Interviewer: Which surface does this nanobody cover on its target, a putative enoyl-CoA hydratase 1 from Shimia?

Target sequence: MISRILKLEDGVGCEFGLSKWVQIEPSMITAFAQATGEQPESSAPDVAPSFLTLSLLSQMIADAVPRTEAESTGINYGFDRVRFVTPVIAGAEIRGRFTLAKYAEPQPGVIETQWNVTVEIKDEEKPALVAQWKNLRFEKDTATLAQAS

Starting nanobody: QVQLVESGGGLVQPGGSLRLSCAASGFTFSTYAMGWFRQDPGKEREFVAALFPNSDNAAYADSVKGRFTISRDNAKNTLYLQMNNPKPEDTAVYYCARVTEHRYFLYLDDFGYWGQGTQVTVSS

Predicted structure:
Amino acid sequence: MISRILKLEDGVGCEFGLSKWVQIEPSMITAFAQATGEQPESSAPDVAPSFLTLSLLSQMIADAVPRTEAESTGINYGFDRVRFVTPVIAGAEIRGRFTLAKYAEPQPGVIETQWNVTVEIKDEEKPALVAQWKNLRFEKDTATLAQAS
Amino acid sequence: QVQLVESGGGLVQPGGSLRLSCAASGFTFSTYAMGWFRQDPGKEREFVAALFPNSDNAAYADSVKGRFTISRDNAKNTLYLQMNNPKPEDTAVYYCARVTEHRYFLYLDDFGYWGQGTQVTVSS
């Protein structure tokens, strides 16, 4: 029997966690370019596209933020802000730091969360990016109903 | 190897105070959520208090709010529980614990590392 100790809303203002380090491999940059139809950029071939770094937030949040049994991972609802600060070079290691900034339940079983995200670069003072990221999360039964409507 | 060793338990009178310590080793101390739990014989472990990663933010069980204070000293890799105004119902074995994952916790099962426990007895 697993007793719940805390709820997500109890963590507003708290850092929820750090993802594991993700090393940016040259193969990831190539795969991202192929998936997006990008033309090669000859002037900076070992710089990770900023959207590649941003796309890794989905992996990082799953690693850093716990889920309840009753909740889905949720739907990417958008960003209020994204700022790309420092280019990420192939071989660098990055990780996400997640703080819950806001929590609301605009409808029963529909949970809106806002995350302050910093993507850190190992051994660098400036981050790769900072973002204010919104998610909709649904309780298991509510997610089915919301998608149907 | 993650090691957690509790100390400071003993007999205390109601209204008095007692401070528990947990010496930690084998990990980067400040980056994990850590907490105190307690257990009566024949019952499941009960949440008492926790500190969140990389901060002094804490959560408390309702039964101890205002009486117990969790803290840590990162220079000594030591977690503390200050128990003020203890009551007979606070009698238990107290355990120091650390989360398994580098993240916030919701359930008892999120804690994967445990000390051996220290007995606290509050005289009736």

Designer: It lies over the target's N-terminal stretch, the strand around F16 and a neighboring segment from A64 to E69, mostly using CDR3. Numbering is sequential along each chain, with no antibody scheme. The structures are models, so every effect on binding is a prediction, not a measurement.

Interviewer: Each mutant is built on the incumbent, the best design so far, and compared with it. What happens with Y104W + L106T in CDR3?

Designer: Y104 lies against the target's L6, G11, F16 and P66 and hydrogen-bonds to the backbone of K7, G11 and F16. The binder's L106 pairs its backbone with target I5 and L6 and touches L6, K7, L8 and P66. The mutant ranks worse, with no reliable pose. Tryptophan may be too bulky or threonine too small and polar, but their effects can't be separated.

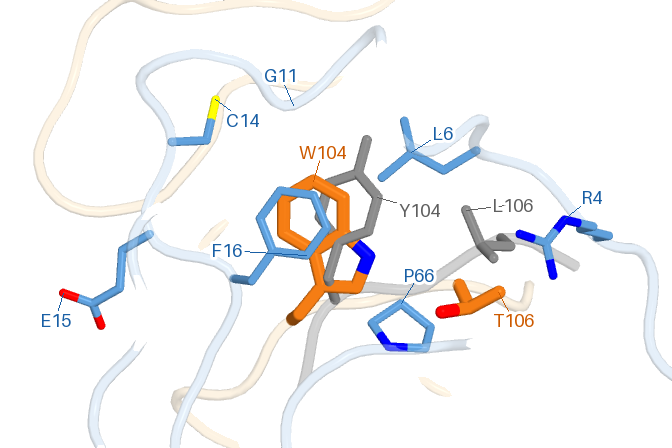
Y104W + L106T near target L6, G11, F16 and P66, with old side chains gray, new ones orange and target residues blue. Each close-up shows one of several predicted models, with close polar atoms joined by dashes; the text follows the consensus of the predictions, so the two can differ.

Interviewer: And F105V, between those positions?

Designer: F105 rests on the target's I5 and L6. With valine, the design ranks worse and its placement is uncertain. Valine is hydrophobic too, so the likely loss is the ring's reach and breadth.

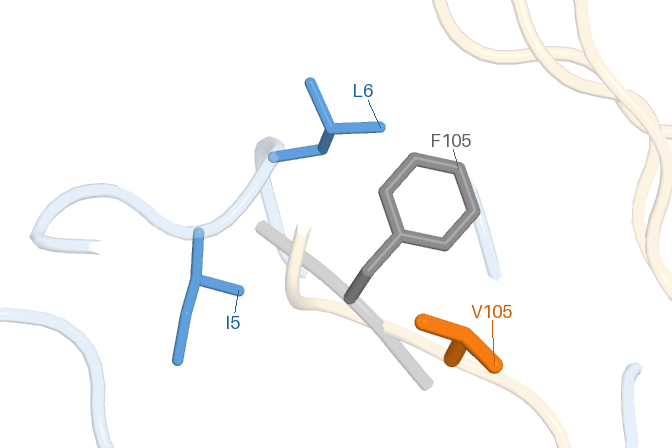
F105V beside target I5 and L6.

Interviewer: What about N54R + L108I?

Designer: N54, in CDR2, touches and hydrogen-bonds to target E15, while L108, in CDR3, makes a backbone hydrogen bond with target S3. The pair ranks about the same, so neither swap is kept. R54 forms a salt bridge with E15 but sits near the target's R97, where repulsion may cancel the benefit. I108 retains the backbone bond and adds packing on S3 and I5.

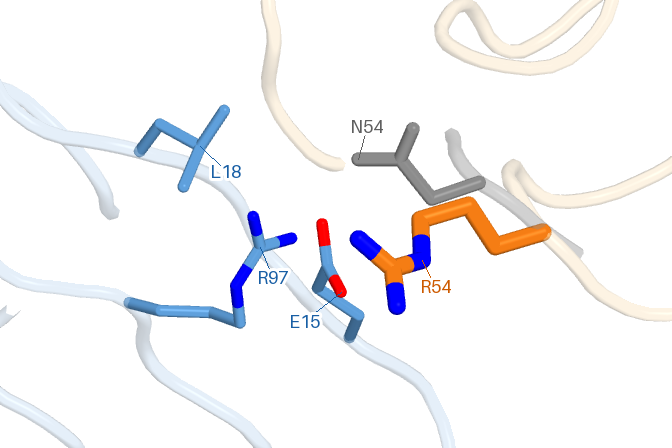
N54R with target E15, L18 and R97.

Interviewer: How does F52L + N57F fare?

Designer: Both are in CDR2, where F52 covers the target's L6 and C14, and N57 also meets C14. This one ranks worse, and the model can't place it with confidence. Leucine may leave a gap, or the new ring may crowd C14.

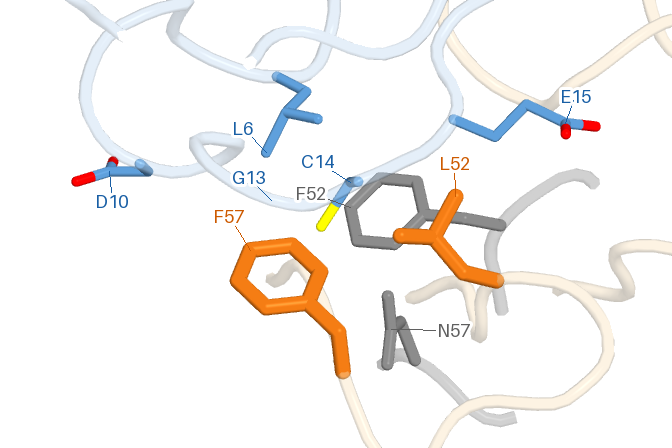
F52L + N57F near target L6, C14 and E15.

Interviewer: Then D109L?

Designer: D109, in CDR3, only grazes target I2. The mutant ranks far worse and has no dependable pose. So faint a contact doesn't explain that. Perhaps a bulky hydrophobic residue here disturbs the loop's shape.

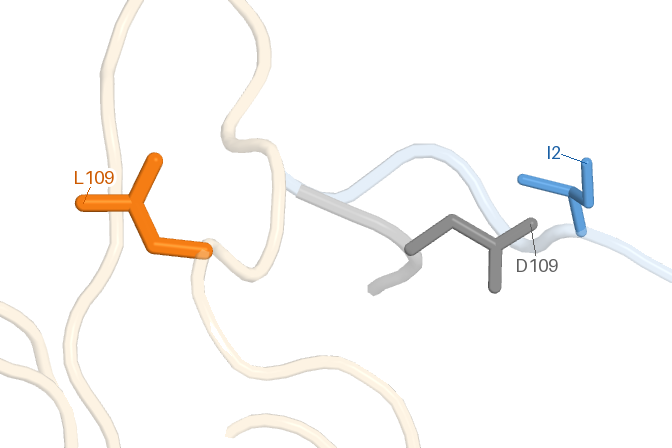
D109L overlaid on the incumbent's pose, near target I2.

Interviewer: What does L106P do?

Designer: It replaces the leucine that touches the target's L6, K7, L8 and P66 and bonds through its backbone to I5 and L6. Proline ranks worse, without a trustworthy pose. It lacks an amide hydrogen and restricts the backbone, which probably spoils that pairing.

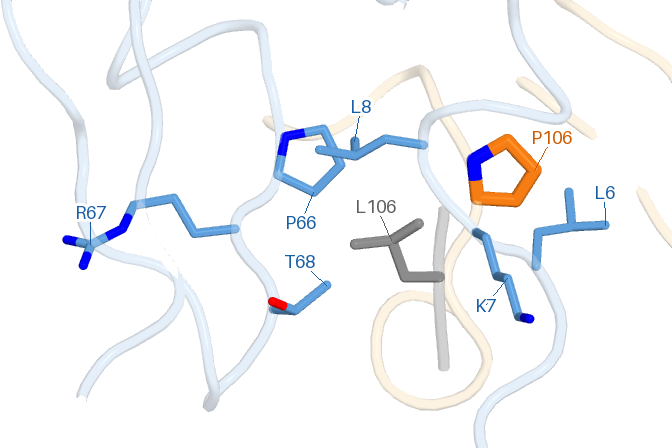
L106P overlaid on the incumbent's pose, among target L6, K7, L8 and P66.

Interviewer: And Y104D?

Designer: That removes the ring lying among the target's L6, G11, F16 and P66. The result ranks far worse, and no clear binding arrangement emerges. A plausible cause is the cost of burying a negative charge in largely nonpolar surroundings.

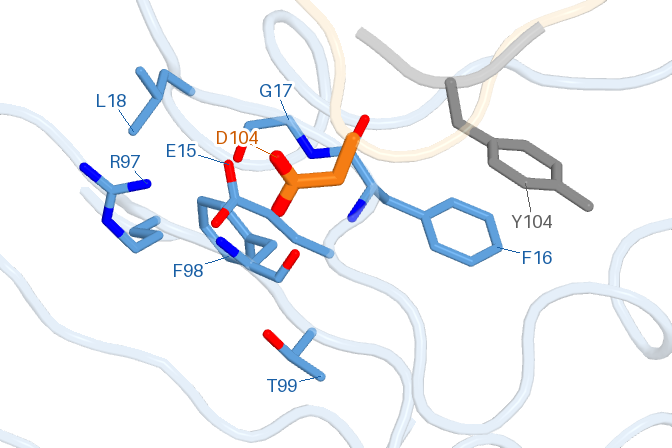
Y104D overlaid on the incumbent's pose, with target E15, F16, G17 and R97.

Interviewer: Where does H102Q + D109S land?

Designer: H102, in CDR3, leans on target L18 and shares a backbone hydrogen bond with it, while D109 just brushes target I2. This mutant ranks better and becomes the incumbent. Yet Q102 only skims G17 and L18, S109 still hardly reaches I2, and the binder's A59 loses contact with target L6. The contacts don't account for the gain, and neither swap can claim it alone.

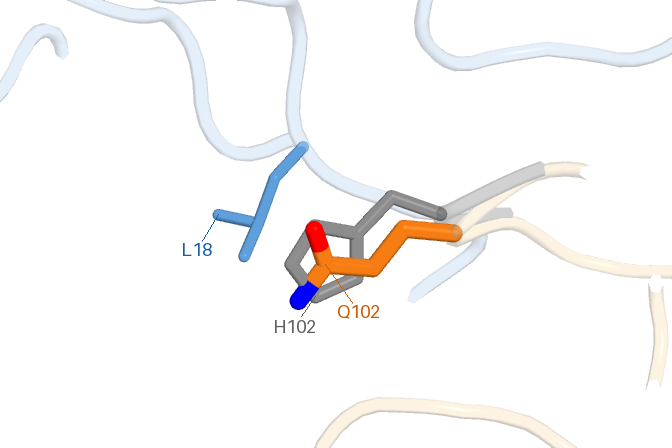
H102Q beside target L18.

Interviewer: With those swaps in place, what about P53Y + Y104A?

Designer: P53, in CDR2, scarcely meets target E15. Y104 now touches the target's L6, G11 and F16, bonding to the backbone of the latter two. The ranking is essentially unchanged, and the incumbent stays. A104 keeps the backbone bond and some packing with F16, Y53 spreads over E15, F16 and G17, and the binder's F52 gains contact with F16. New CDR2 packing may make up for the missing ring, so tyrosine at 104 isn't indispensable in this combination.

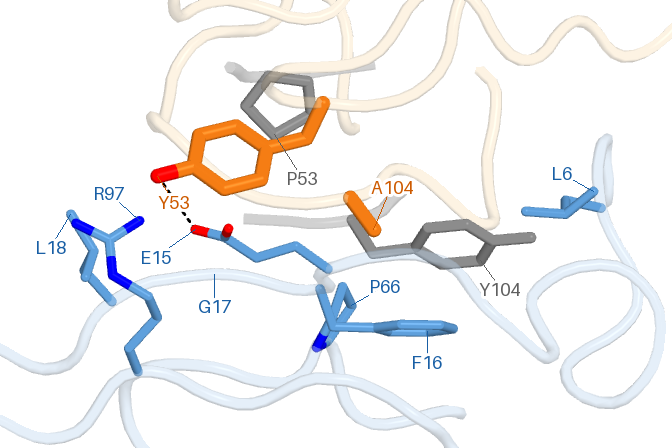
P53Y + Y104A with target L6, E15, F16 and G17.

Interviewer: How about F52L + Y104D?

Designer: F52 sits on the target's L6 and C14, and Y104 on L6, G11 and F16. Together the swaps rank far worse, leaving the pose unresolved. Aspartate did as badly alone in the starting design, so it may suffice to explain this, and we learn little about leucine.

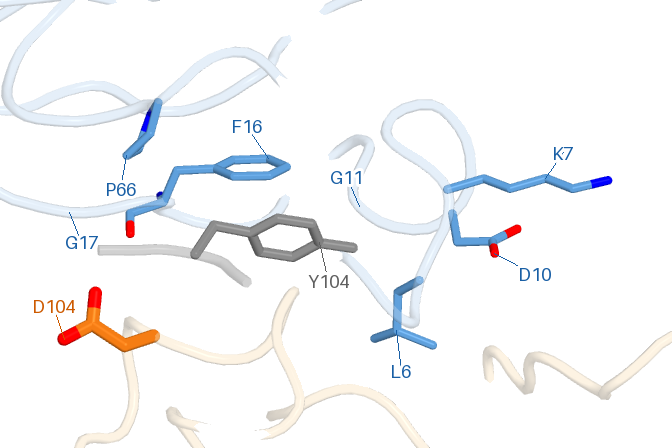
Y104D near target L6, G11, F16 and P66.

Interviewer: What happens with V99G?

Designer: V99, at the base of CDR3, has no consistent contact with the target. Glycine ranks worse. It makes no lasting contact either, but the binder's R103 loses its packing on target P66. Valine may brace the loop, whereas glycine lets it shift.

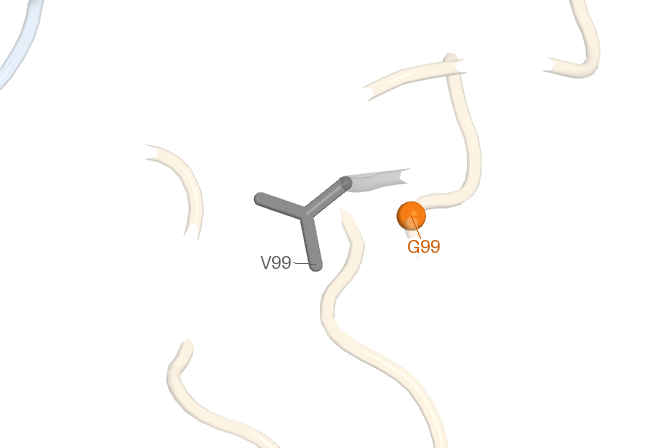
V99G, with no target residue near enough to be drawn.

Interviewer: And L106M?

Designer: In the incumbent, L106 touches the target's L6, K7, P66 and T68, with backbone bonds to I5 and L6. Methionine ranks about level and isn't adopted. It preserves those bonds and the packing on K7, P66 and T68, trading L6 for L8. A flexible hydrophobic chain of similar size seems to do the same job.

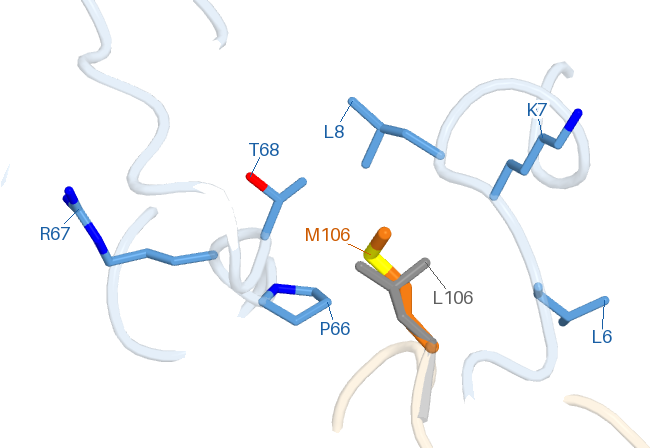
L106M among target L6, K7, L8, P66 and T68.

Interviewer: What of R103S?

Designer: R103, in CDR3, lies along the target's A64 and P66 and hydrogen-bonds to the backbone of D63. Serine ranks far worse, with no convincing pose. Arginine offers a long stem for packing and a tip that donates hydrogen bonds, and serine is probably too short to stand in for either.

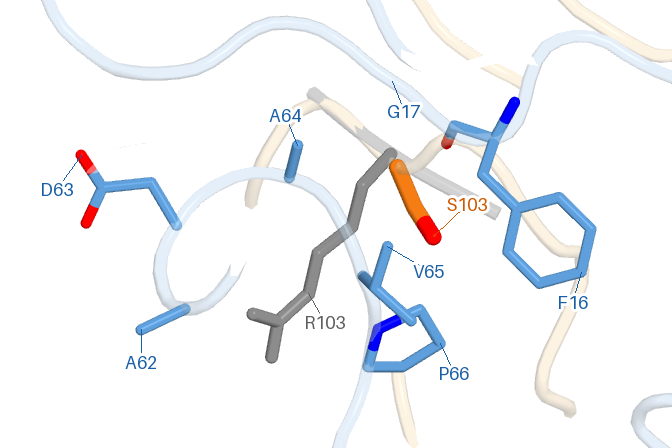
R103S overlaid on the incumbent's pose, near target D63, A64 and P66.

Interviewer: How does F52N + Y104W compare?

Designer: F52 covers the target's L6 and C14, while Y104 meets L6, G11 and F16. The mutant ranks far worse and can't be docked reliably. Asparagine may be too polar for that patch, or tryptophan too large for its slot. Neither appears alone, so the blame stays open.

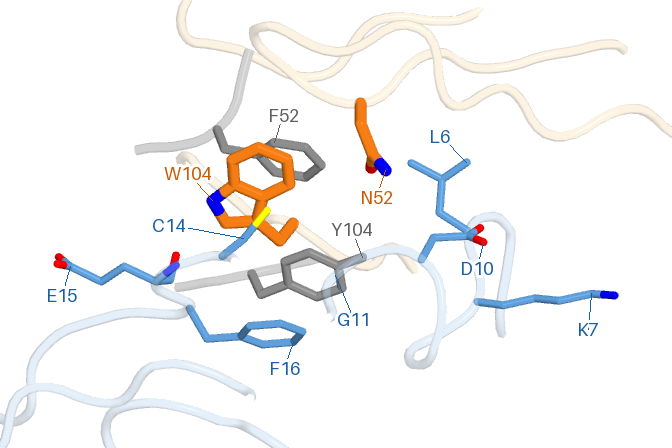
F52N + Y104W near target L6, G11, C14 and F16.

Interviewer: And N54F?

Designer: N54 hydrogen-bonds to target E15. With phenylalanine there, the design ranks far better and takes over as incumbent. The ring packs across the target's E15, G17 and L18, although the binder's L106 loses its packing on target L6. Glycine has no side chain, so G17 probably leaves a flat spot for a ring. Covering it seems worth more than the hydrogen bond, and unlike arginine, phenylalanine brings no charge near target R97.

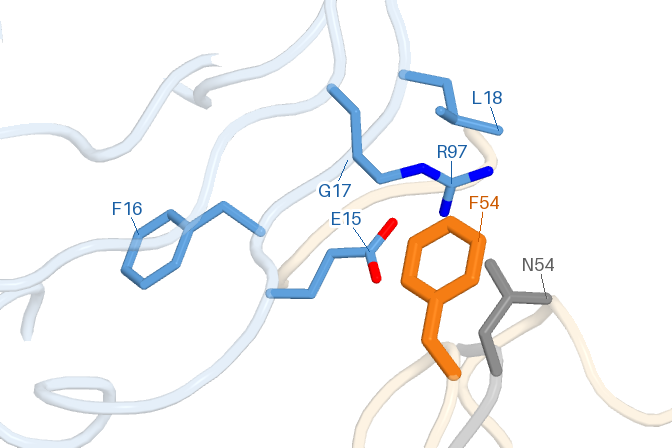
N54F with target E15, G17, L18 and R97.

Interviewer: From there, what about F54M + F105M?

Designer: F54 lies over the target's E15, G17 and L18, and F105 over I5 and L6. The double methionine ranks far worse and yields no credible pose. Flexible chains may cover these surfaces less well than flat rings, though either swap could be responsible.

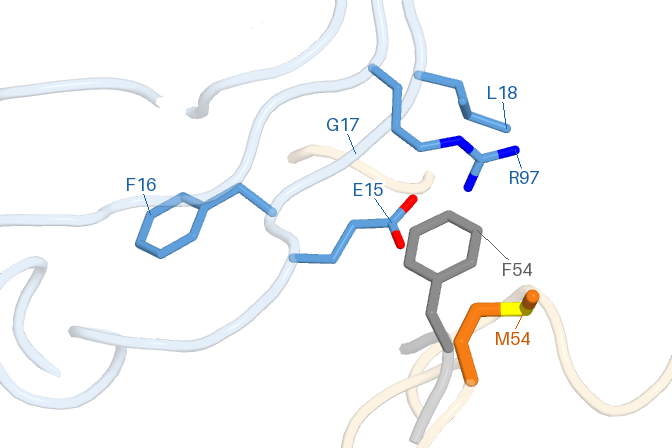
F54M overlaid on the incumbent's pose, near target E15, G17 and L18.

Interviewer: Which design comes out on top?

Designer: The one carrying N54F + H102Q + D109S. It ranks far better than the start, and its predicted interface is moderately confident.

Final sequence: QVQLVESGGGLVQPGGSLRLSCAASGFTFSTYAMGWFRQDPGKEREFVAALFPFSDNAAYADSVKGRFTISRDNAKNTLYLQMNNPKPEDTAVYYCARVTEQRYFLYLSDFGYWGQGTQVTVSS

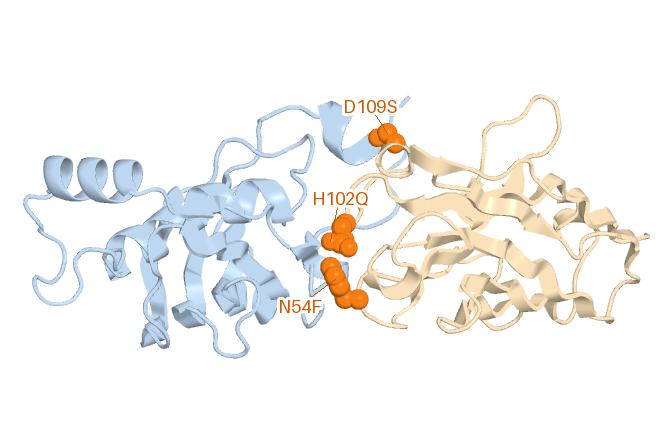
The whole final complex, with the target pale blue, the binder pale orange and the side chains changed from the start as orange spheres.

Interviewer: So what does this target want from a binder?

Designer: The predictions favor a CDR3 that pairs its backbone with the target, through Y104 to F16, L106 to I5 and L6, and L108 to S3. Around that they favor nonpolar cover: F105 and the framework's F37 and F47 on target I5, F52 on target L6 and C14, and leucine or methionine at binder position 106. The clearest single gain is an aromatic ring at 54, over target E15, G17 and L18.

They also favor keeping the long R103 against target D63 to P66, and V99 at the loop's base. Tyrosine suits 104, with alanine tolerated alongside P53Y, while Q102 and S109 are supported only as a pair. The swaps they argue against are aspartate at 104, proline at 106, leucine at 109, and shrinking 99, 103 or 105. Tryptophan at 104 and replacements for F52 look unpromising too, though they appear only in combinations.